# Nanobody substitutions at the surface of a YgiT-type zinc finger protein

The target is a YgiT-type zinc finger protein, possibly represented here by a single domain. Its binding site combines loops, strands and a helical face, and the binder is a 113-residue nanobody. All structures and binding effects below come from computation, not laboratory measurement.

Target sequence: MQRKRKNMMDTCIWCKNSKLRDGETDIEVNIAGEVVIFPGIKCKICPECGEKYYDADSEQQKHIDEITHRLHTHYKSLHLRRKLSRSGDSLLLRIPRDVEREYGLNENIEVEISAYDKKKIIIEVV

Starting nanobody: QVQLQESGGGLVQPGGSLRLSCAASGTFSVFSILGWYRQAPGKERELVASIDLLFPAKYAESVEGRFTISRDNVKNTLYLQMNSLKPEDTAMYYCRDDYYDSWGQGTQVTVSS

Predicted starting complex, target first:
Amino acid sequence: MQRKRKNMMDTCIWCKNSKLRDGETDIEVNIAGEVVIFPGIKCKICPECGEKYYDADSEQQKHIDEITHRLHTHYKSLHLRRKLSRSGDSLLLRIPRDVEREYGLNENIEVEISAYDKKKIIIEVV
Amino acid sequence: QVQLQESGGGLVQPGGSLRLSCAASGTFSVFSILGWYRQAPGKERELVASIDLLFPAKYAESVEGRFTISRDNVKNTLYLQMNSLKPEDTAMYYCRDDYYDSWGQGTQVTVSS
């Protein structure tokens, strides 16, 4: 009888002859500057080096892959780079059209501007 | 599933440098362990370097200090910077996404005078 999945890893890619063991771990990932934690994720663990392996075909992993992919895609679509421009003595930031559409912005919308640190300026729709 | 395509191989003199690229067809999974493997004529394929989200990059002893693995998540690309190249680094180099068990086609690196 063949194994259910031919690509399931039984040994560590670095520690020759080290068989992986069942385990669970919390996964902390940074997605576009946000920390996301997935608790209690089933994995295989190398007892020699601690490297963890995940089964791409499991329902758990497929759901997590979808969630993380959607988060990355959403962030990339809103992670735009623009140069400031100048009008008279004032600097301008032109709202990208994609952001305008995503947030339903127009000239009737009021925003609050706050400085978070020397690297961030936060614009909130009120 | 991602599809992988290597580039950047070539002929180089001993002591030279090359940077290999591995372009992915989509975003790498946060669970991916990405690796560069190489296979010299008549030898088994060997893991040269790996990188993932949870652990520092790892290297085979034969290349540590000379090779650097990295990735660019915006371009969905894995890199291998190879410095101080030696004739024994001559091989076909493959990238792999362990999570999906996906391999590239390979790119040849030849180090000779």
């Amino acid at each position: 009888m063949q194994r259910k999945r031919k690509n399931m890893m039984d040994t560590c890619i670095w520690c020759k002859n080290s068989k992986l063991r069942d385990g669970e771990t919390d996964i902390e990932v940074n997605i576009a500057g946000e920390v996301v934690i997935f608790p209690g994720i089933k994995c295989k663990i190398c007892p020699e080096c601690g490297e963890k392996y995940y089964d791409a075909d499991s329902e758990q992993q497929k759901h997590i892959d979808e969630i993380t992919h959607r988060l990355h895609t959403h962030y990339k679509s809103l992670h735009l780079r623009r140069k400031l421009s100048r009008s008279g003595d004032s600097l301008l930031l032109r709202i990208p059209r994609d952001v305008e559409r995503e947030y339903g912005l127009n000239e009737n919308i009021e925003v609050e501007i706050s400085a978070y640190d020397k690297k961030k300026i936060i614009i909130e729709v009120v | 599933q991602v599809q992988l395509q290597e580039s950047g191989g070539g002929l180089v003199q001993p002591g030279g440098s090359l940077r290999l690229s591995c372009a992915a067809s989509g975003t790498f999974s946060v669970f991916s362990i990405l690796g560069w493997y190489r296979q010299a004529p008549g030898k088994e394929r060997e893991l040269v370097a790996s990188i993932d989200l949870l652990f520092p990059a790892k290297y085979a002893e034969s290349v540590e200090g000379r090779f650097t693995i990295s990735r660019d998540n915006v371009k969905n690309t894995l890199y291998l910077q190879m410095n101080s190249l030696k004739p024994e680094d001559t091989a076909m180099y493959y990238c792999r996404d362990d999570y999906y068990d996906s391999w590239g086609q390979g790119t040849q690196v030849t180090v000779s005078s």

Residues are numbered sequentially along each chain, without an antibody numbering scheme. Each trial alters the parent, meaning the best design so far, and is compared with it.

## Around target E51 and W14

Trial 1 combines D52S in CDR2 with D98F in CDR3. Binder D52 lies near the like-charged target E51, while D98 grazes target I13 and Y53. The predicted effect on affinity is beneficial, and both substitutions enter the parent. Binder S52 only brushes target E51, F98 packs against target I13, and binder L54 gains contact with target Y54. Relief of repulsion and added hydrophobic contact are both plausible causes, but they cannot be separated.

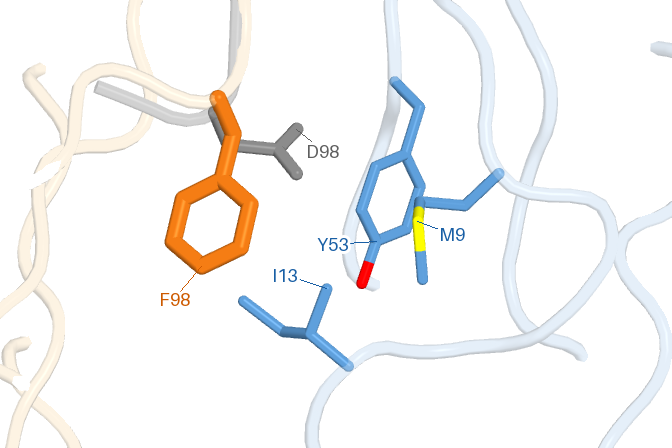
D98F with target M9, I13 and Y53, showing the old side chain in gray, the new one in orange and target residues in blue. Each close-up shows one of several predicted models, with close polar atoms joined by dashes; the text goes by what most predictions agree on, which may be fewer bonds.

Trial 2 introduces K58I in CDR2, where the lysine rests on target W14 and forms a salt bridge with target E51. It would seem that K58I leaves predicted affinity about where it was, so the parent stands. Isoleucine keeps the tryptophan contact without the salt bridge, suggesting that the charge pair is dispensable.

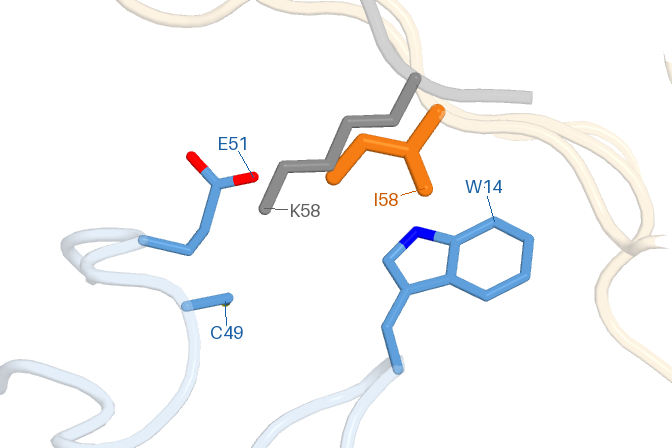
K58I with target W14, C49 and E51.

## The target helix and neighbouring strands

Trial 3 pairs T27Y with S29R in CDR1. Binder T27 skims target H69, and S29 hydrogen-bonds to target D65. With both in place, the nanobody is predicted to bind far more loosely, and the pair is discarded. The complex cannot be modelled with confidence. Two bulky side chains may crowd the helix, although neither can be blamed individually.

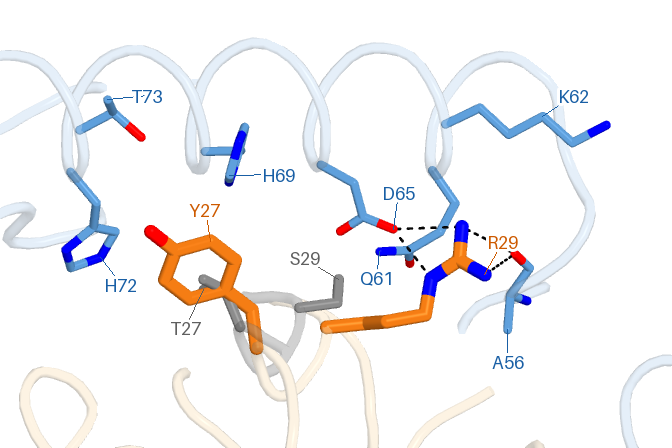
S29R and T27Y with target Q61, D65, H69 and H72.

Trial 4 makes L54E in CDR2, replacing a leucine that lies against target I27 and Y54. For predicted binding, L54E is beneficial and is carried forward. The glutamate forms a salt bridge with target K52 and a hydrogen bond with target Y54. Binder S52 also gains a hydrogen bond to target E51, and F31 reaches target D65. This patch apparently rewards polar pairing more than hydrophobic contact alone.

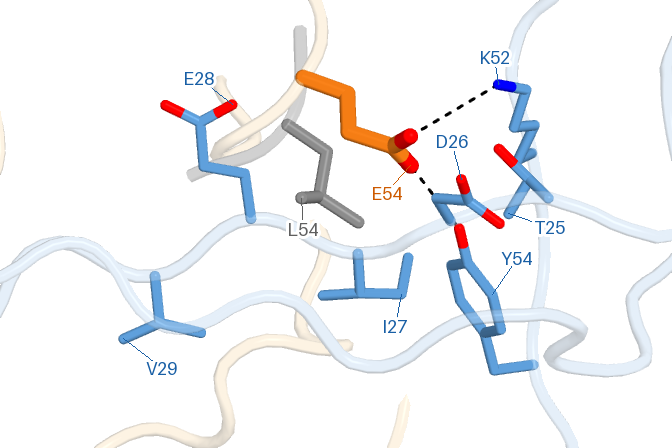
L54E with target I27, K52 and Y54.

Trial 5 tests Y99D in CDR3. The tyrosine packs against target Y54, A56, Q61 and D65 and hydrogen-bonds to the last of these. The computed effect on affinity is strongly detrimental, and the parent keeps Y99. Aspartate instead forms a salt bridge with target R5 and a backbone hydrogen bond with target K6, while binder V30, F31 and F98 each lose a contact. The new bonds probably cannot repay the loss of a large packing surface.

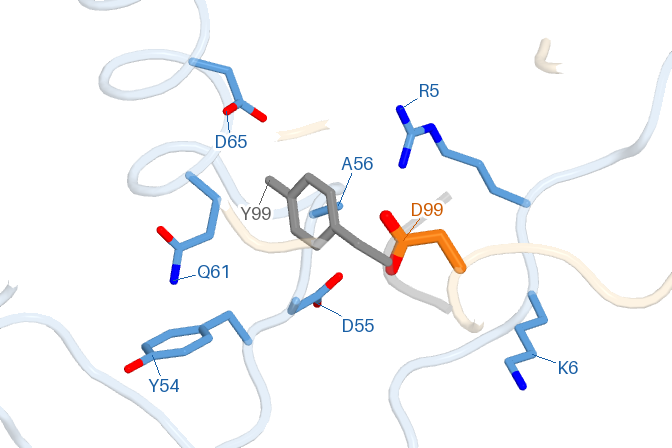
Y99D with target R5, K6, Y54, A56, Q61 and D65.

Trial 6 introduces E54I at the glutamate paired with target K52 and Y54. E54I appears to leave predicted affinity lower, so glutamate stays. Isoleucine makes only glancing contact with target Y54, and the bond from binder S52 to target E51 disappears. Glutamate's advantage over both leucine and isoleucine supports a role for the polar network.

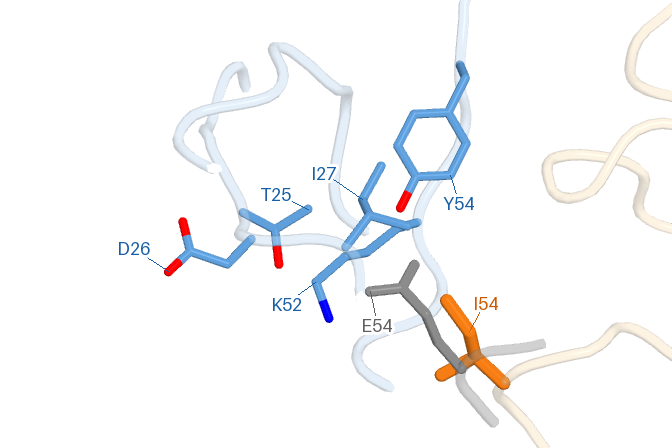
E54I with target I27, K52 and Y54.

Trial 7 combines F55R in CDR2 with Y99L. Binder F55 covers target G50, E51 and K52, while Y99 spans target Y54, A56, Q61 and D65. The variant is expected to bind much as before, and the parent is retained. Arginine forms a salt bridge with target E51 but approaches the positive target K52, which loses its bridge to binder E54. Leucine retains only target A56, while binder S29 and V30 make new helix contacts. Gains may offset losses, but neither substitution is shown to be neutral alone.

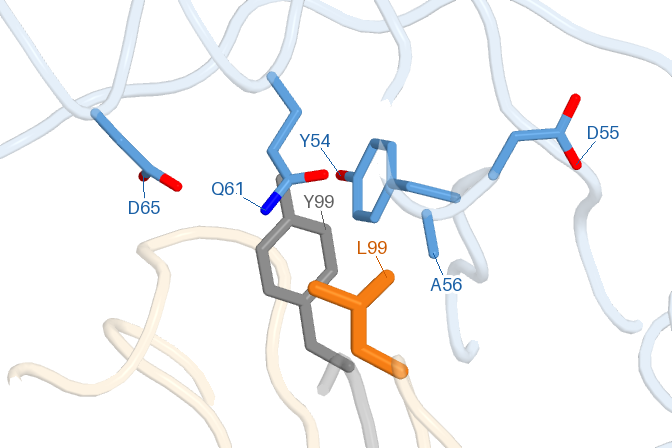
Y99L with target Y54, A56, Q61 and D65.

Trial 8 makes T27S, shortening a side chain that sits against target H72 in this parent. For modelled binding, T27S is essentially inconsequential and is not kept. Serine just grazes target H69 and H72, and a backbone hydrogen bond appears between binder V74 and target K76. The threonine methyl group seems to contribute little, or its loss is compensated.

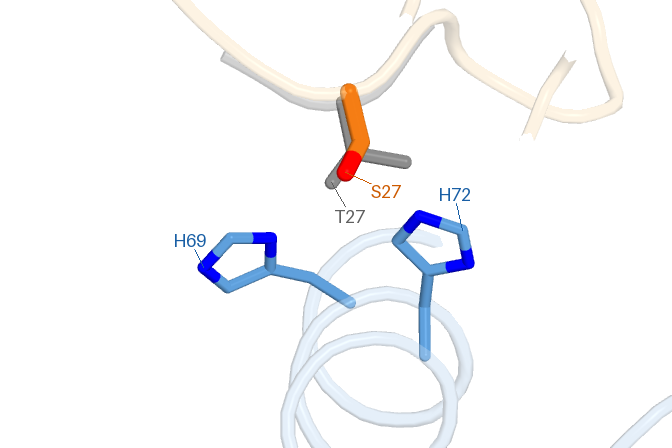
T27S with target H69 and H72.

Trial 9 tests S50P in CDR2, where serine both touches and hydrogen-bonds to target W14. The predicted effect on affinity is detrimental, and S50 remains. Proline still contacts the tryptophan but loses the hydrogen bond. Binder A60 also loses target W14, F31 loses target I41, and E54 loses its bond to target Y54. The missing hydroxyl, together with proline's backbone constraints, may unsettle the wider interface.

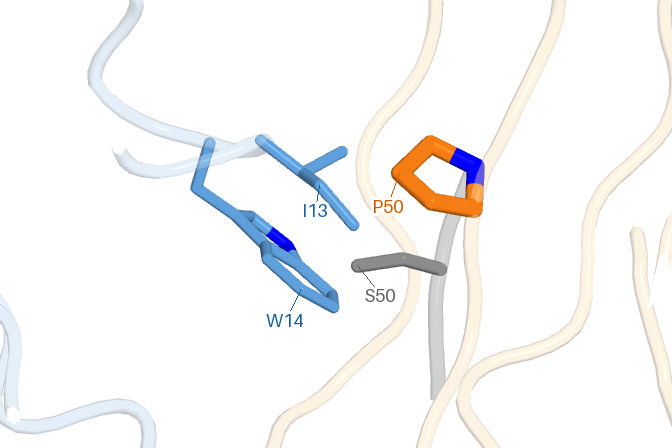
S50P with target I13 and W14.

Trial 10 introduces Y99N at the tyrosine lying between target Y54 and the helix. It would seem that Y99N leaves predicted affinity much lower, and it is rejected. Asparagine keeps contact with target A56 and makes a backbone hydrogen bond to target R5, but the other tyrosine contacts vanish. Because this neutral residue fares poorly too, negative charge alone is unlikely to explain Y99D. Loss of nonpolar bulk fits both results and the tolerance of the leucine-containing variant.

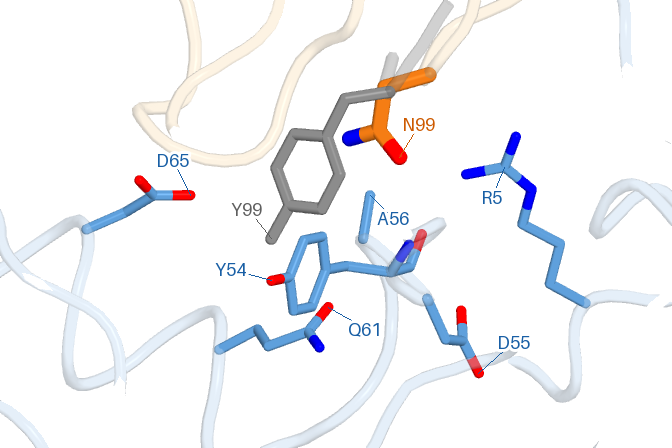
Y99N with target R5, Y54, A56, Q61 and D65.

## CDR1 and the target W14 loop

Trial 11 pairs V30G in CDR1 with S50I. Binder V30 contacts target V29 and T68, and S50 hydrogen-bonds to target W14. With both changed, the nanobody is predicted to bind more loosely, so the parent stands. Glycine makes no lasting contact, and isoleucine touches the tryptophan without bonding to it. Binder S29 also loses its bond to target D65, and F31 loses target I41 and Q61. The result fits a need for the serine hydroxyl, although removing the valine could equally be responsible.

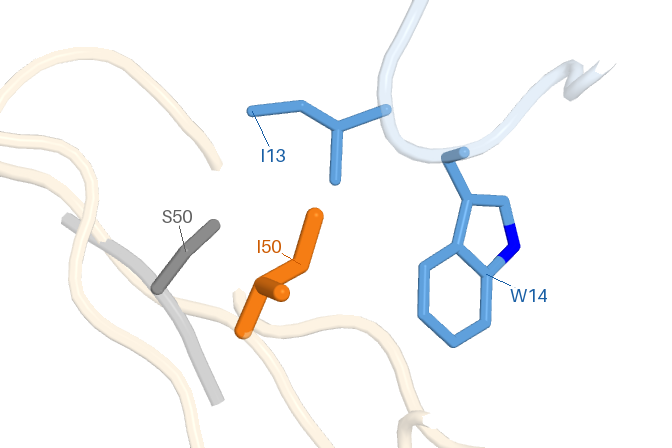
S50I with target I13 and W14.

Trial 12 makes V30Y alone, enlarging the residue that meets target V29 and T68. For predicted binding, V30Y makes little difference and is not adopted. Tyrosine lies against target I27 and V29, while binder F31 loses target I41, Q61 and D65. The ring seems to gain contact at its neighbour's expense.

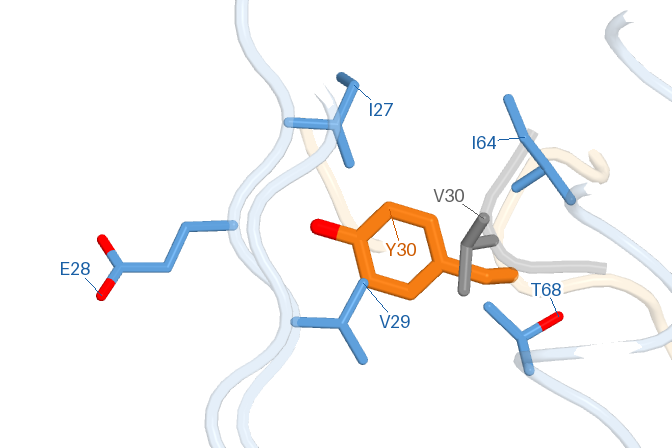
V30Y with target I27, V29 and T68.

Trial 13 combines V30F with F98Y. Binder V30 touches target V29 and T68, and F98 touches target M9 and I13. The computed effect on affinity is detrimental, and neither is kept. Binder F30 contacts target V29 and I31, while Y98 contacts target I13 and Y53 and makes a backbone hydrogen bond to target R5. Binder F31 again loses target I41 and D65, but similar losses are tolerated with V30Y, so the contacts do not clearly explain the decline.

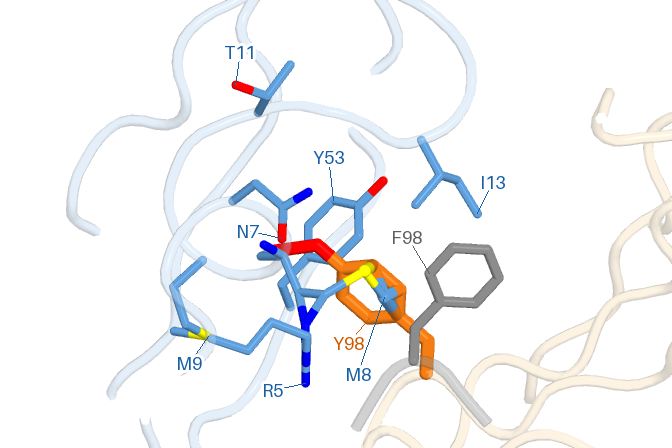
F98Y with target R5, M9, I13 and Y53.

Trial 14 pairs T27I with R96N in CDR3. Binder T27 rests on target H72, whereas R96 has no persistent target contact. The pair appears to leave predicted affinity higher, and both join the parent. Isoleucine packs against target H69 and H72, N96 makes no lasting contact, and binder F98 gains target Y53. Broader coverage of the histidines may help, but an indirect effect of R96N on CDR3 is also possible.

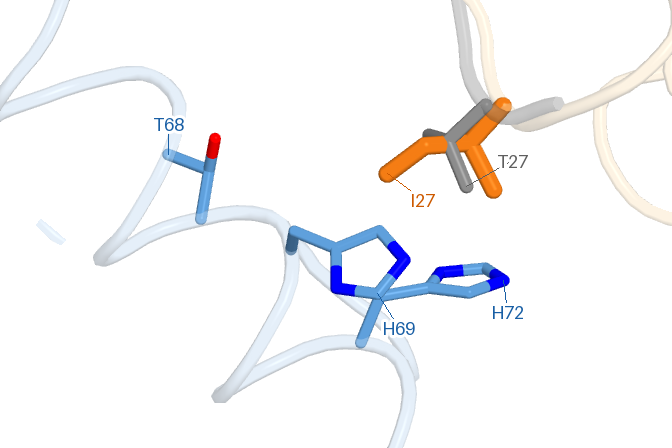
T27I with target T68, H69 and H72.

## CDR2 and CDR3 along the target strand

Trial 15 combines S52Y with Y99M. Binder S52 hydrogen-bonds to target E51, and Y99 contacts target Y54, D55, A56, Q61 and D65. The variant is predicted to bind far more loosely and is set aside. No reliable binding arrangement emerges. Crowding at position 52, loss of the ring at 99, or both could be responsible.

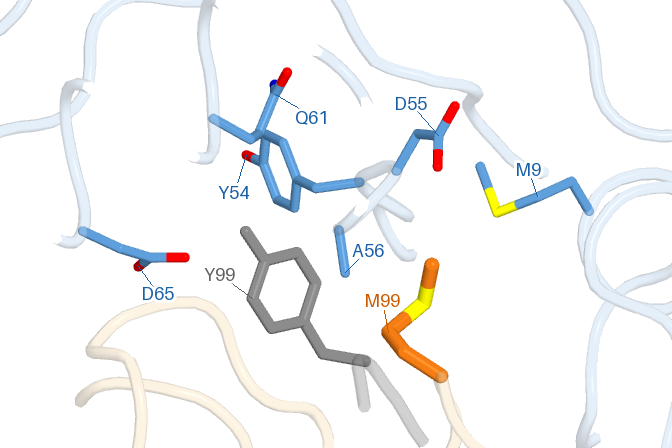
Y99M with target Y54, D55, A56, Q61 and D65, with the variant superimposed on the parent's pose.

Trial 16 pairs L53P with K58R in CDR2. Binder L53 brushes target E28 and V29, while K58 contacts target W14 and pairs with target E51. For modelled binding, the pair is largely inconsequential, leaving the parent unchanged. Proline has no stable target contact, and arginine preserves the lysine's interactions while adding target C49. Binder E54 loses its bond to target Y54 but packs against target K52. These small exchanges probably balance out.

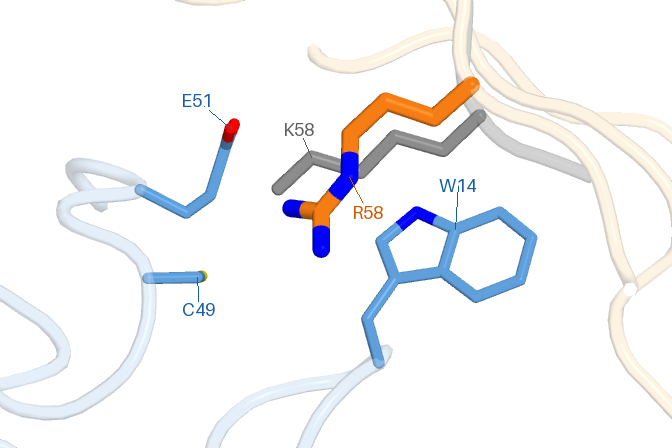
K58R with target W14, C49 and E51.

## The assembled interface

The best design comes from trial 14 and carries T27I, D52S, L54E, R96N and D98F. It is predicted to bind far better than the starting nanobody, with moderate confidence in the modelled interface.

Final nanobody: QVQLQESGGGLVQPGGSLRLSCAASGIFSVFSILGWYRQAPGKERELVASISLEFPAKYAESVEGRFTISRDNVKNTLYLQMNSLKPEDTAMYYCNDFYYDSWGQGTQVTVSS

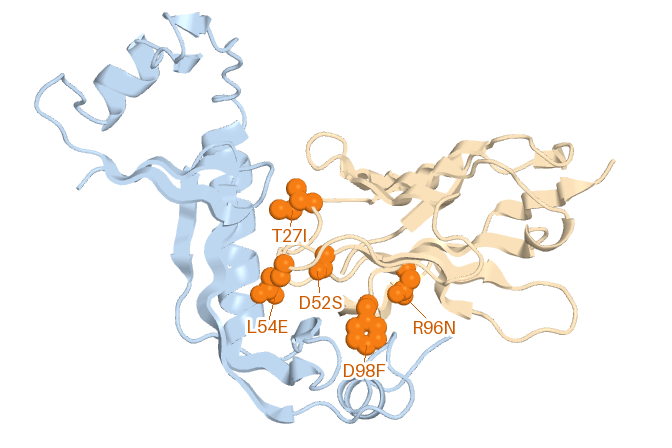
The final complex, with the target in pale blue, the binder in pale orange and side chains that differ from the start as orange spheres.

The predictions favor a large side chain at binder position 99, with tyrosine spanning target Y54 to D65. They also favor glutamate at 54 for target K52 and Y54, and serine at 50 for target W14. Binder F31, never varied, supplies broad aromatic contact between the target's strands and helix. Serine at 52 beside target E51, phenylalanine at 98 against target I13, and isoleucine at 27 against target H69 and H72 are supported only as members of pairs, as is asparagine at 96.

Position 58 tolerates different side chains that keep contact with target W14, and extra bulk at 30 brings no predicted gain. The predictions argue against small polar residues at 99, aliphatic residues at 54, proline at 50, and enlarging both 27 and 29 to tyrosine and arginine.